# Tuning a minibinder against a bacterial HIT domain-containing protein

A proline sits in a loop of our target, a bacterial HIT domain-containing protein, offering a rigid, nonpolar ring for a partner to lean against. That partner is a helical minibinder of 83 residues.

Target sequence: MSYDVNNIFARILRQEIPCNKVFEDDKVLAFHDVHPKAPIHILIIPKGAYINFHDFHQHAEPETIIHLYKKVADIAEQFNLQQSGYRLITNCGVDGGQEVPHYHIHLVGGDKLGTAVGK

Starting binder: NSALMDIFYLLRYAAMKPLDEEDKEQVYSAVDYAKENAEGLEEAVDELREKTAKAIEEGKYSGAENVEKLFELIDERLEELNQ

Predicted starting complex, target first:
């Protein structure tokens, strides 16, 4: 319900924890996942304190929402994924497997990806 | 505990690339936070070091030199905080 200001992405945004940066502007930060599930595995996050997709959708300015999606596409092109393909994933809540309560999109690609949902 | 999870994150981060000057300051910041907000930090670091060293000996770990530097920085900062 409330945003935990001490989650690891919040601390990365405050530069208390390092990240292997891919892109940054005033609204967005993107960095390599430290547990990559594919040759390219990038996390793309808004800088605002949004817990998950629903929180972001309900509270972010429309311009910020548009900007985030455009940056996801820009980053996919930077890594040449528009031809070979990629997967965008956002996990929400316990059943979705969300481990960090700061809204983030996984950009995954660079090799053949397995089943979208498994056990 | 989320404060100890920062240490696990740093281990993975250090395995990806050599730690630079900016990284060192952020490692210290994470240690300070964990010391203030988690019990048993020293024990957790010791356990993590043992597991990591075993994985390195078994050839299951990349970035071994970078990770050893991480533990050196953690030890240095903990010593400073315990003064």
């Amino acid at each position: 319900m409330s945003y935990d200001v001490n989650n690891i992405f919040a601390r990365i945004l405050r530069q208390e924890i390092p990240c292997n940066k891919v892109f940054e502007d005033d609204k967005v930060l993107a960095f390599h996942d430290v547990h990559p599930k594919a040759p390219i595995h990038i996390l793309i996050i808004p800088k605002g304190a949004y817990i998950n997709f629903h929180d972001f959708h309900q509270h972010a300015e429309p311009e910020t929402i548009i900007h985030l999606y455009k940056k996801v596409a820009d980053i996919a092109e930077q890594f040449n994924l528009q031809q070979s393909g990629y997967r965008l994933i956002t996990n929400c809540g316990v059943d979705g497997g969300q481990e960090v309560p700061h809204y983030h999109i996984h950009l995954v690609g660079g090799d053949k990806l397995g089943t979208a949902v498994g056990k | 505990n989320s404060a100890l999870m920062d240490i696990f994150y740093l281990l993975r981060y250090a395995a990806m690339k050599p730690l630079d000057e900016e990284d060192k300051e952020q490692v210290y910041s994470a240690v300070d936070y964990a010391k203030e907000n988690a019990e048993g930090l020293e024990e957790a670091v010791d356990e993590l070091r043992e597991k990591t060293a075993k994985a390195i000996e078994e050839g299951k770990y990349s970035g071994a030199e970078n990770v050893e530097k991480l533990f050196e920085l953690i030890d240095e900062r903990l010593e400073e905080l315990n003064q």

The proline is target P18. Binder helix 1 meets it with Y9, L10 and Y13, while binder D6 forms a salt bridge with target R11. All structures and binding effects here are computed, not observed. Each mutant is built from, and compared with, the best design so far: the baseline.

## Y9H

True or false: Y9H weakens predicted binding?

Result: True, it weakens. Binder Y9 nestles among target I8, I12, I17 and V34 and hydrogen-bonds to the target's P18 backbone. With the smaller, more polar histidine, no reliable binding arrangement emerges, perhaps because this greasy patch is poorly covered.

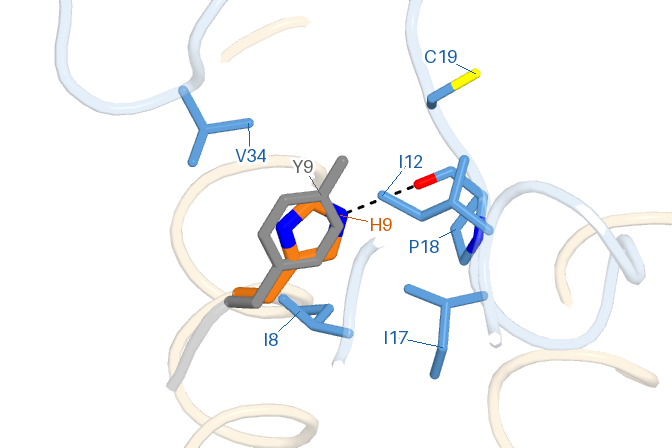
Y9H near target I8, I12, I17 and V34, with the old side chain gray, the new one orange and target residues blue. Each close-up shows one of several predicted models, with close polar atoms joined by dashes; the text counts only contacts that most of the models share.

## P18F

Does binder P18F push predicted affinity up or down?

Result: Up, and it becomes the baseline. Neither residue keeps a steady contact with the target, so the effect may be indirect: proline disrupts helices, and replacing it could settle helix 1. Binder M16 gains target P36, and binder Y28 hydrogen-bonds to the target's V34 backbone, while binder Q26 releases target Q15 and E16.

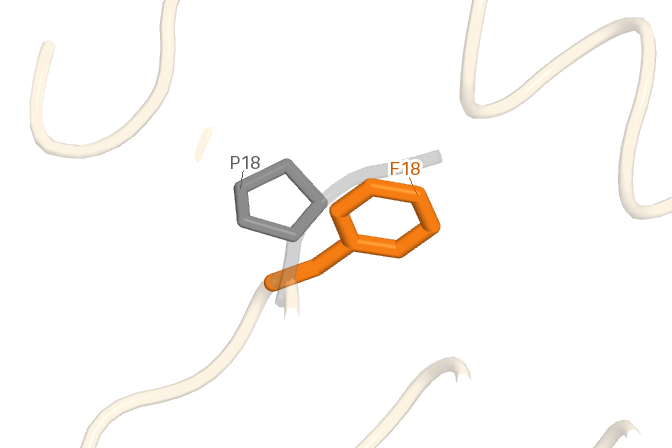
Binder P18F, with no target residue near enough to draw.

## L73F

Is L73F likely to hurt the interaction?

Result: Yes, it is predicted to hurt badly. Binder L73, on helix 4, rests against target P18, whereas phenylalanine only grazes target E16. The bulkier ring probably fits that space poorly.

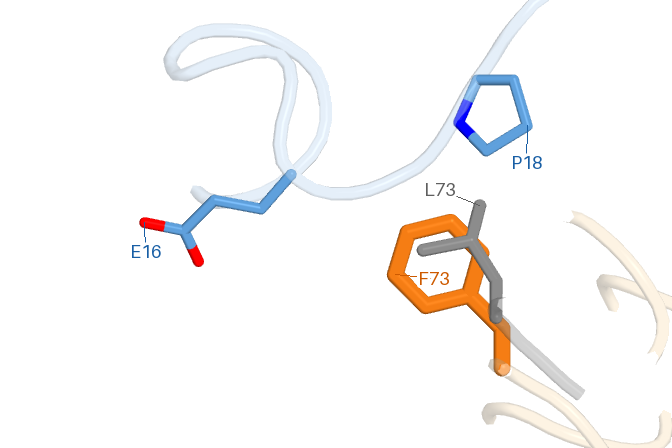
L73F near target E16 and P18.

## Y9L and K17G

Does this mutant lose or gain affinity?

Result: It loses a great deal of predicted affinity, and no dependable complex forms. Leucine lacks binder Y9's ring and hydroxyl. Binder K17 only brushes target N20, but glycine could loosen helix 1, so either substitution may contribute.

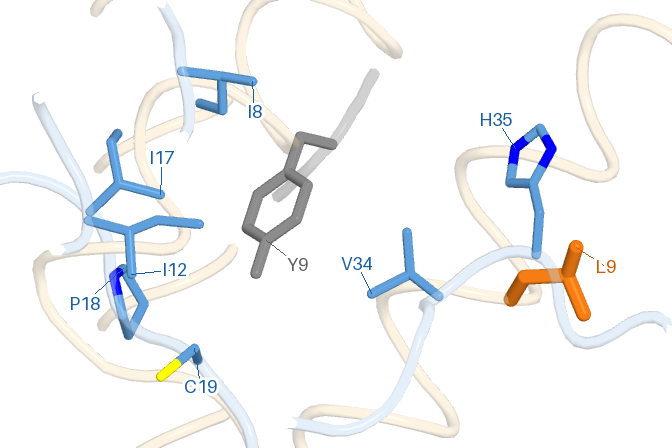
Y9L, overlaid on the baseline pose, near target I8, I12, I17 and V34.

## Y13V

True or false: Y13V weakens modelled binding?

Result: True, and greatly. Binder Y13 lies along target P18, C19 and N20. The short valine instead meets target I17, P18 and V34 as the binder shifts. New contacts with target I8 and F9 apparently cannot offset losing binder D6's salt bridge and binder Y9's hydrogen bond.

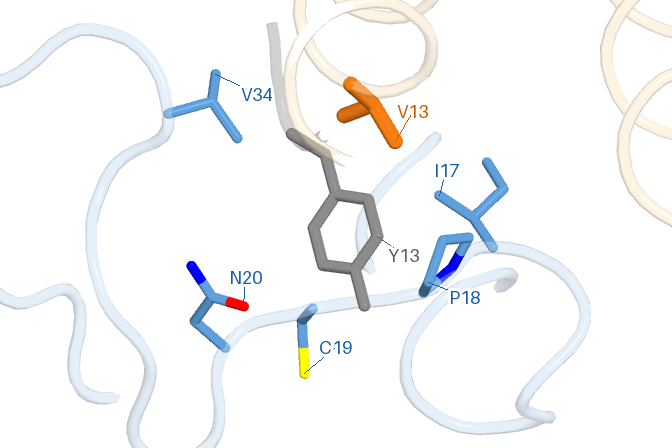
Y13V near target I17, P18, C19, N20 and V34.

## S2A, Y9S and L10R

Do these substitutions move expected affinity up or down?

Result: Far down, leaving the binder's placement uncertain. Binder S2 hardly reaches target R11, so the other changes look more suspect. Y9S strips a large ring from the hydrophobic patch, and L10R puts charge where leucine meets target I17 and P18.

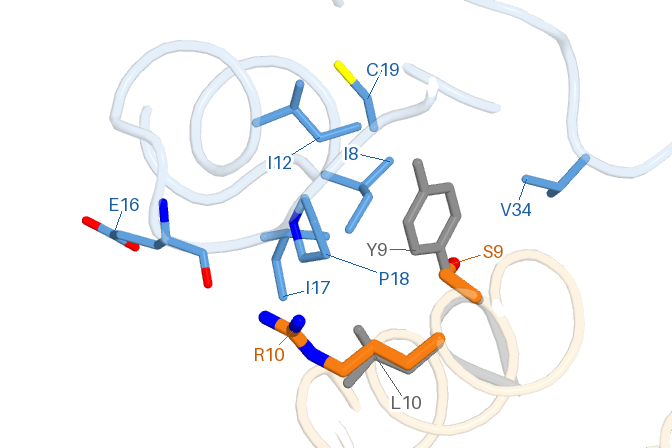
Y9S and L10R, overlaid on the baseline pose, near target I8, I12, I17 and P18.

## Y9L and R77N

Should we expect this pair to harm binding?

Result: Yes, the predicted harm is severe, with no convincing docked structure. Binder R77 only skims target E16 and I17. Losing binder Y9 is the likelier cause, though leucine is never tested there alone.

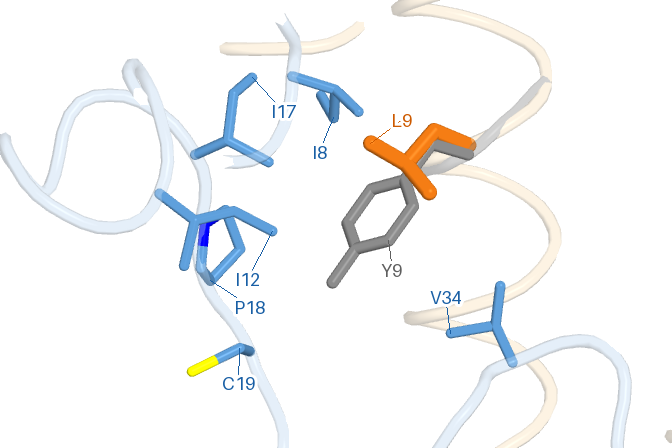
Y9L, overlaid on the baseline pose, near target I12, I17, P18 and V34.

## L10Y

Does L10Y lose or gain affinity against the baseline?

Result: It loses heavily in the prediction. Binder L10 touches target I17 and P18, while tyrosine keeps only I17. A long ring with a polar tip may fit badly, though the contacts hardly explain so large a drop.

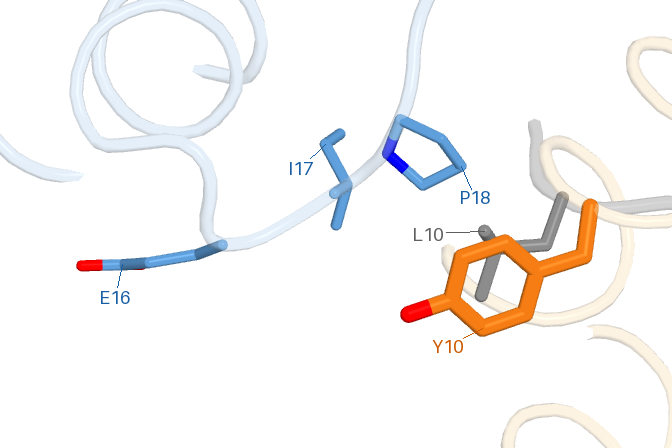
L10Y near target E16, I17 and P18.

## Y9F and R12L

True or false: this pair makes a weaker predicted binder?

Result: True, much weaker, and its position on the target is unresolved. Phenylalanine keeps binder Y9's ring but lacks its hydrogen-bonding hydroxyl. Binder R12 lies against target V34 and H35 and hydrogen-bonds to the latter, which leucine's side chain cannot do. Either loss could matter.

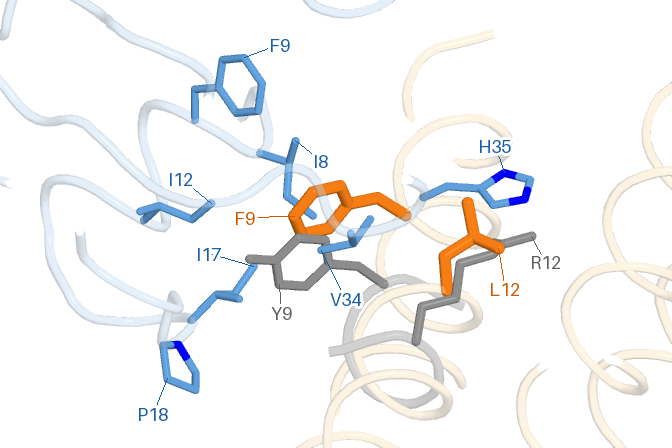
Y9F and R12L near target I8, P18, V34 and H35.

## D6N, R12F and K17I

Which way does this trio push computed affinity?

Result: Sharply down, with no trustworthy pose. Helix 1 loses three charges, including the one pairing binder D6 with target R11, and R12F removes the hydrogen-bond partner of target H35. Their effects cannot be separated.

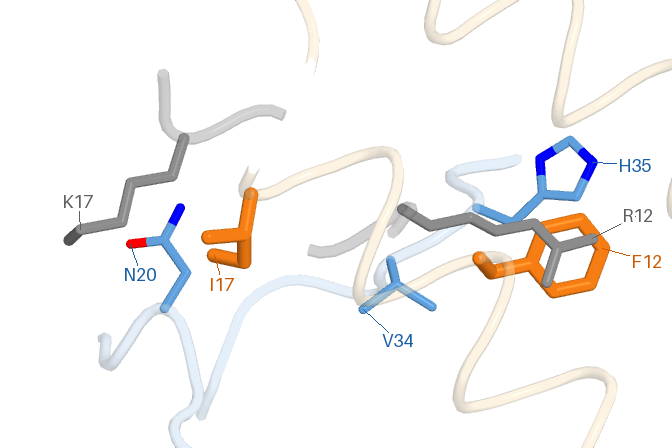
R12F and K17I near target N20, V34 and H35.

## Y28E and R77A

Are these substitutions likely to hurt the interaction?

Result: No, predicted binding stays about the same, and the baseline stands. Binder E28 loses tyrosine's hydrogen bond to the target's V34 backbone, and binder A77 makes no lasting contact. Gains elsewhere may compensate: binder S2 hydrogen-bonds to the target's N6 backbone, and binder Y13 reaches target V34.

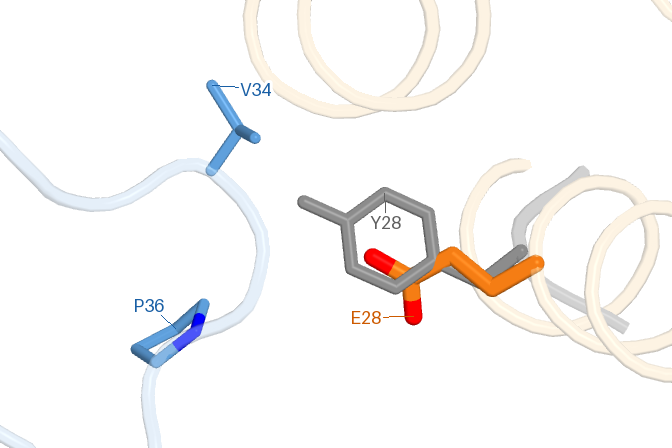
Y28E near target V34 and P36.

## Y9I and M16K

Is affinity lost or gained with this pair?

Result: Lost, by a wide predicted margin, and the binder cannot be placed reliably. Isoleucine is hydrophobic but lacks tyrosine's reach and hydroxyl. Lysine brings charge where binder M16 meets the target's nonpolar V34 and P36. Both are plausible causes.

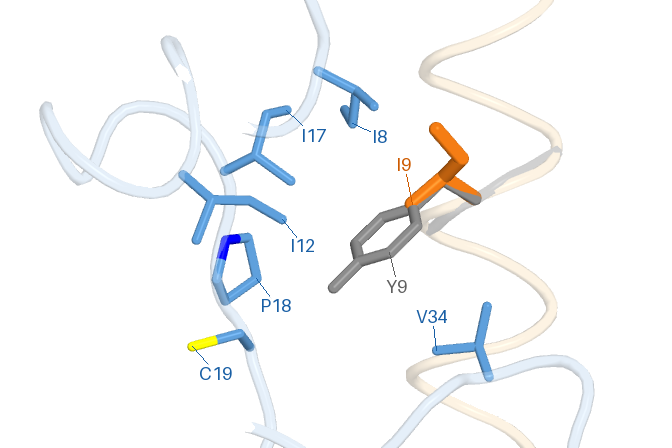
Y9I, overlaid on the baseline pose, near target I8, I12, I17 and V34.

## L70I and R77S

True or false: this pair weakens predicted binding?

Result: False, it strengthens, and both substitutions join the baseline. On helix 4, binder I70 settles against target P18, where leucine has no steady contact. Binder S77 swaps arginine's faint contacts for a light touch on target R11.

Elsewhere, binder K35 forms a salt bridge with target E99, binder S2 bonds to the target's N6 backbone, and binder Y13 gains target V34, while binder L10 leaves target P18. Neither substitution can take sole credit.

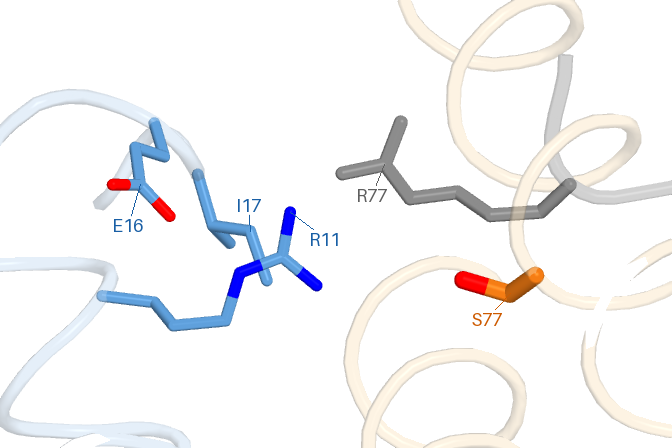
R77S near target R11, E16 and I17.

## R12N, M16N and F71E

Do these substitutions send modelled affinity up or down?

Result: Up, and all three carry forward. Binder N12 keeps target V34 but drops H35. Binder N16 only grazes target N20, V34 and P36, and binder position 71 has no stable contact before or after. Binder Y28 adds packing against target V34, while binder Y13 loses target N20. These contacts don't readily explain the gain.

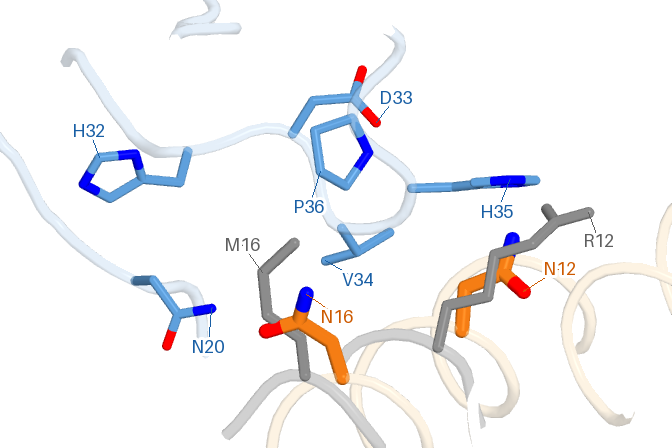
R12N and M16N near target N20, V34, H35 and P36.

## M5Y, N16F and Y28L

Is this combination likely to damage binding?

Result: Yes, the predicted damage is large. Binder Y5 gains target I8 and V100, and binder F16 leans on target P36. However, leucine gives up binder Y28's backbone hydrogen bond and scarcely reaches target V34 and H35. That loss may matter, but the earlier mutant containing Y28E holds level, so the bond alone is an incomplete explanation.

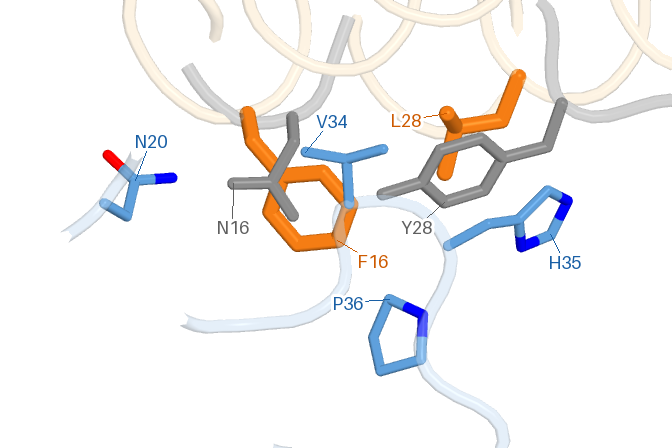
Y28L and N16F near target N20, V34, H35 and P36.

## Y9H on the current baseline

Does Y9H lose or gain affinity in this setting?

Result: It loses predicted affinity. This time histidine keeps target I8, V34 and the hydrogen bond to the target's P18 backbone, but misses target I12 and I17. Binder D6 also loses target I8. This suggests that tyrosine's broad packing matters beyond its hydrogen bond.

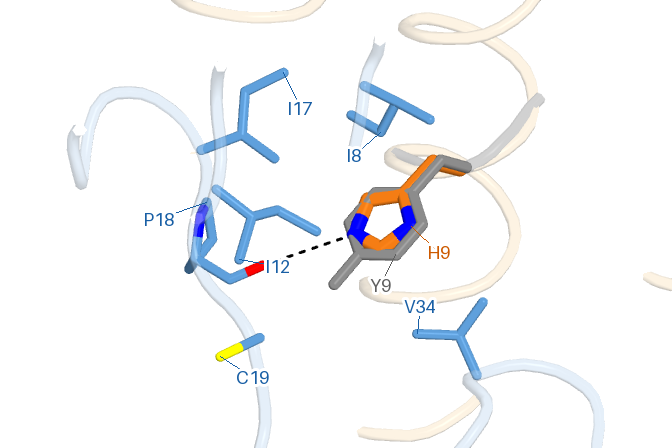
Y9H near target I8, I12, I17, P18 and V34.

## Y9M

True or false: Y9M weakens computed binding?

Result: True, drastically, and no credible complex emerges. Methionine is greasy but flexible, with neither ring nor hydroxyl. Hydrophobicity alone seems insufficient at binder position 9.

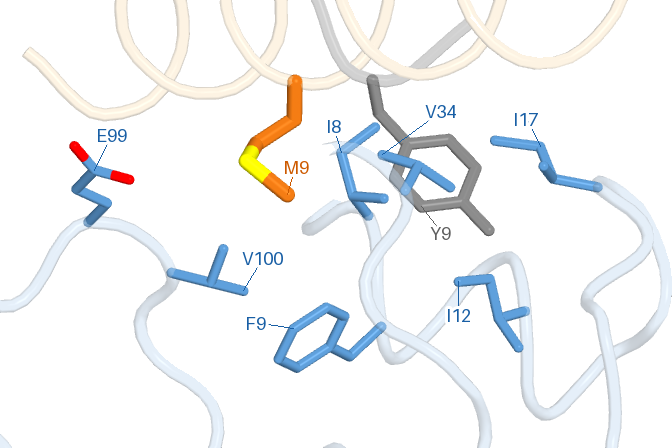
Y9M near target I8, I12, I17 and V34.

## What this target wants

The best design carries R12N, M16N, P18F, L70I, F71E and R77S. It is predicted to bind far better than the start, with a confidently modelled interface.

Final binder: NSALMDIFYLLNYAANKFLDEEDKEQVYSAVDYAKENAEGLEEAVDELREKTAKAIEEGKYSGAENVEKIEELIDESLEELNQ

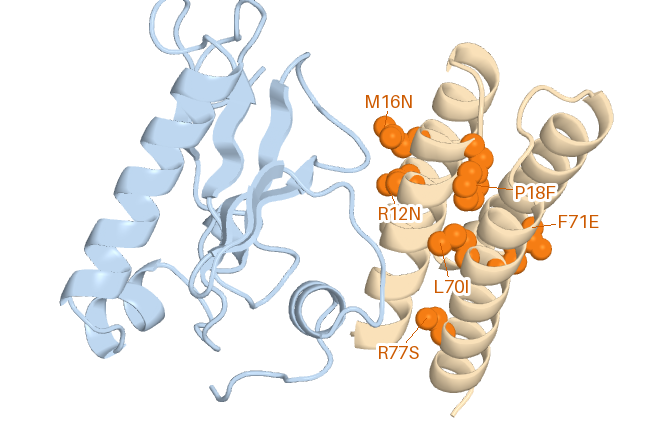
The final complex, with the target pale blue, the binder pale orange and side chains that differ from the start as orange spheres.

Above all, the predictions favor tyrosine at binder position 9, covering target I8, I12, I17 and V34 while hydrogen-bonding to the target's P18 backbone. Around that proline, they favor a large aromatic, binder Y13, and aliphatic side chains at binder positions 10, 70 and 73.

Polar contacts complete the modelled interface. The binder's acidic D6 and basic K35 pair with target R11 and E99, and binder S2 and Y28 hydrogen-bond to the target backbone at N6 and V34. Asparagine is accepted at binder positions 12 and 16, and phenylalanine is preferred to proline at binder position 18.

The predictions argue against replacing binder Y9, shrinking Y13 to valine, or putting bulky rings in place of L10 or L73.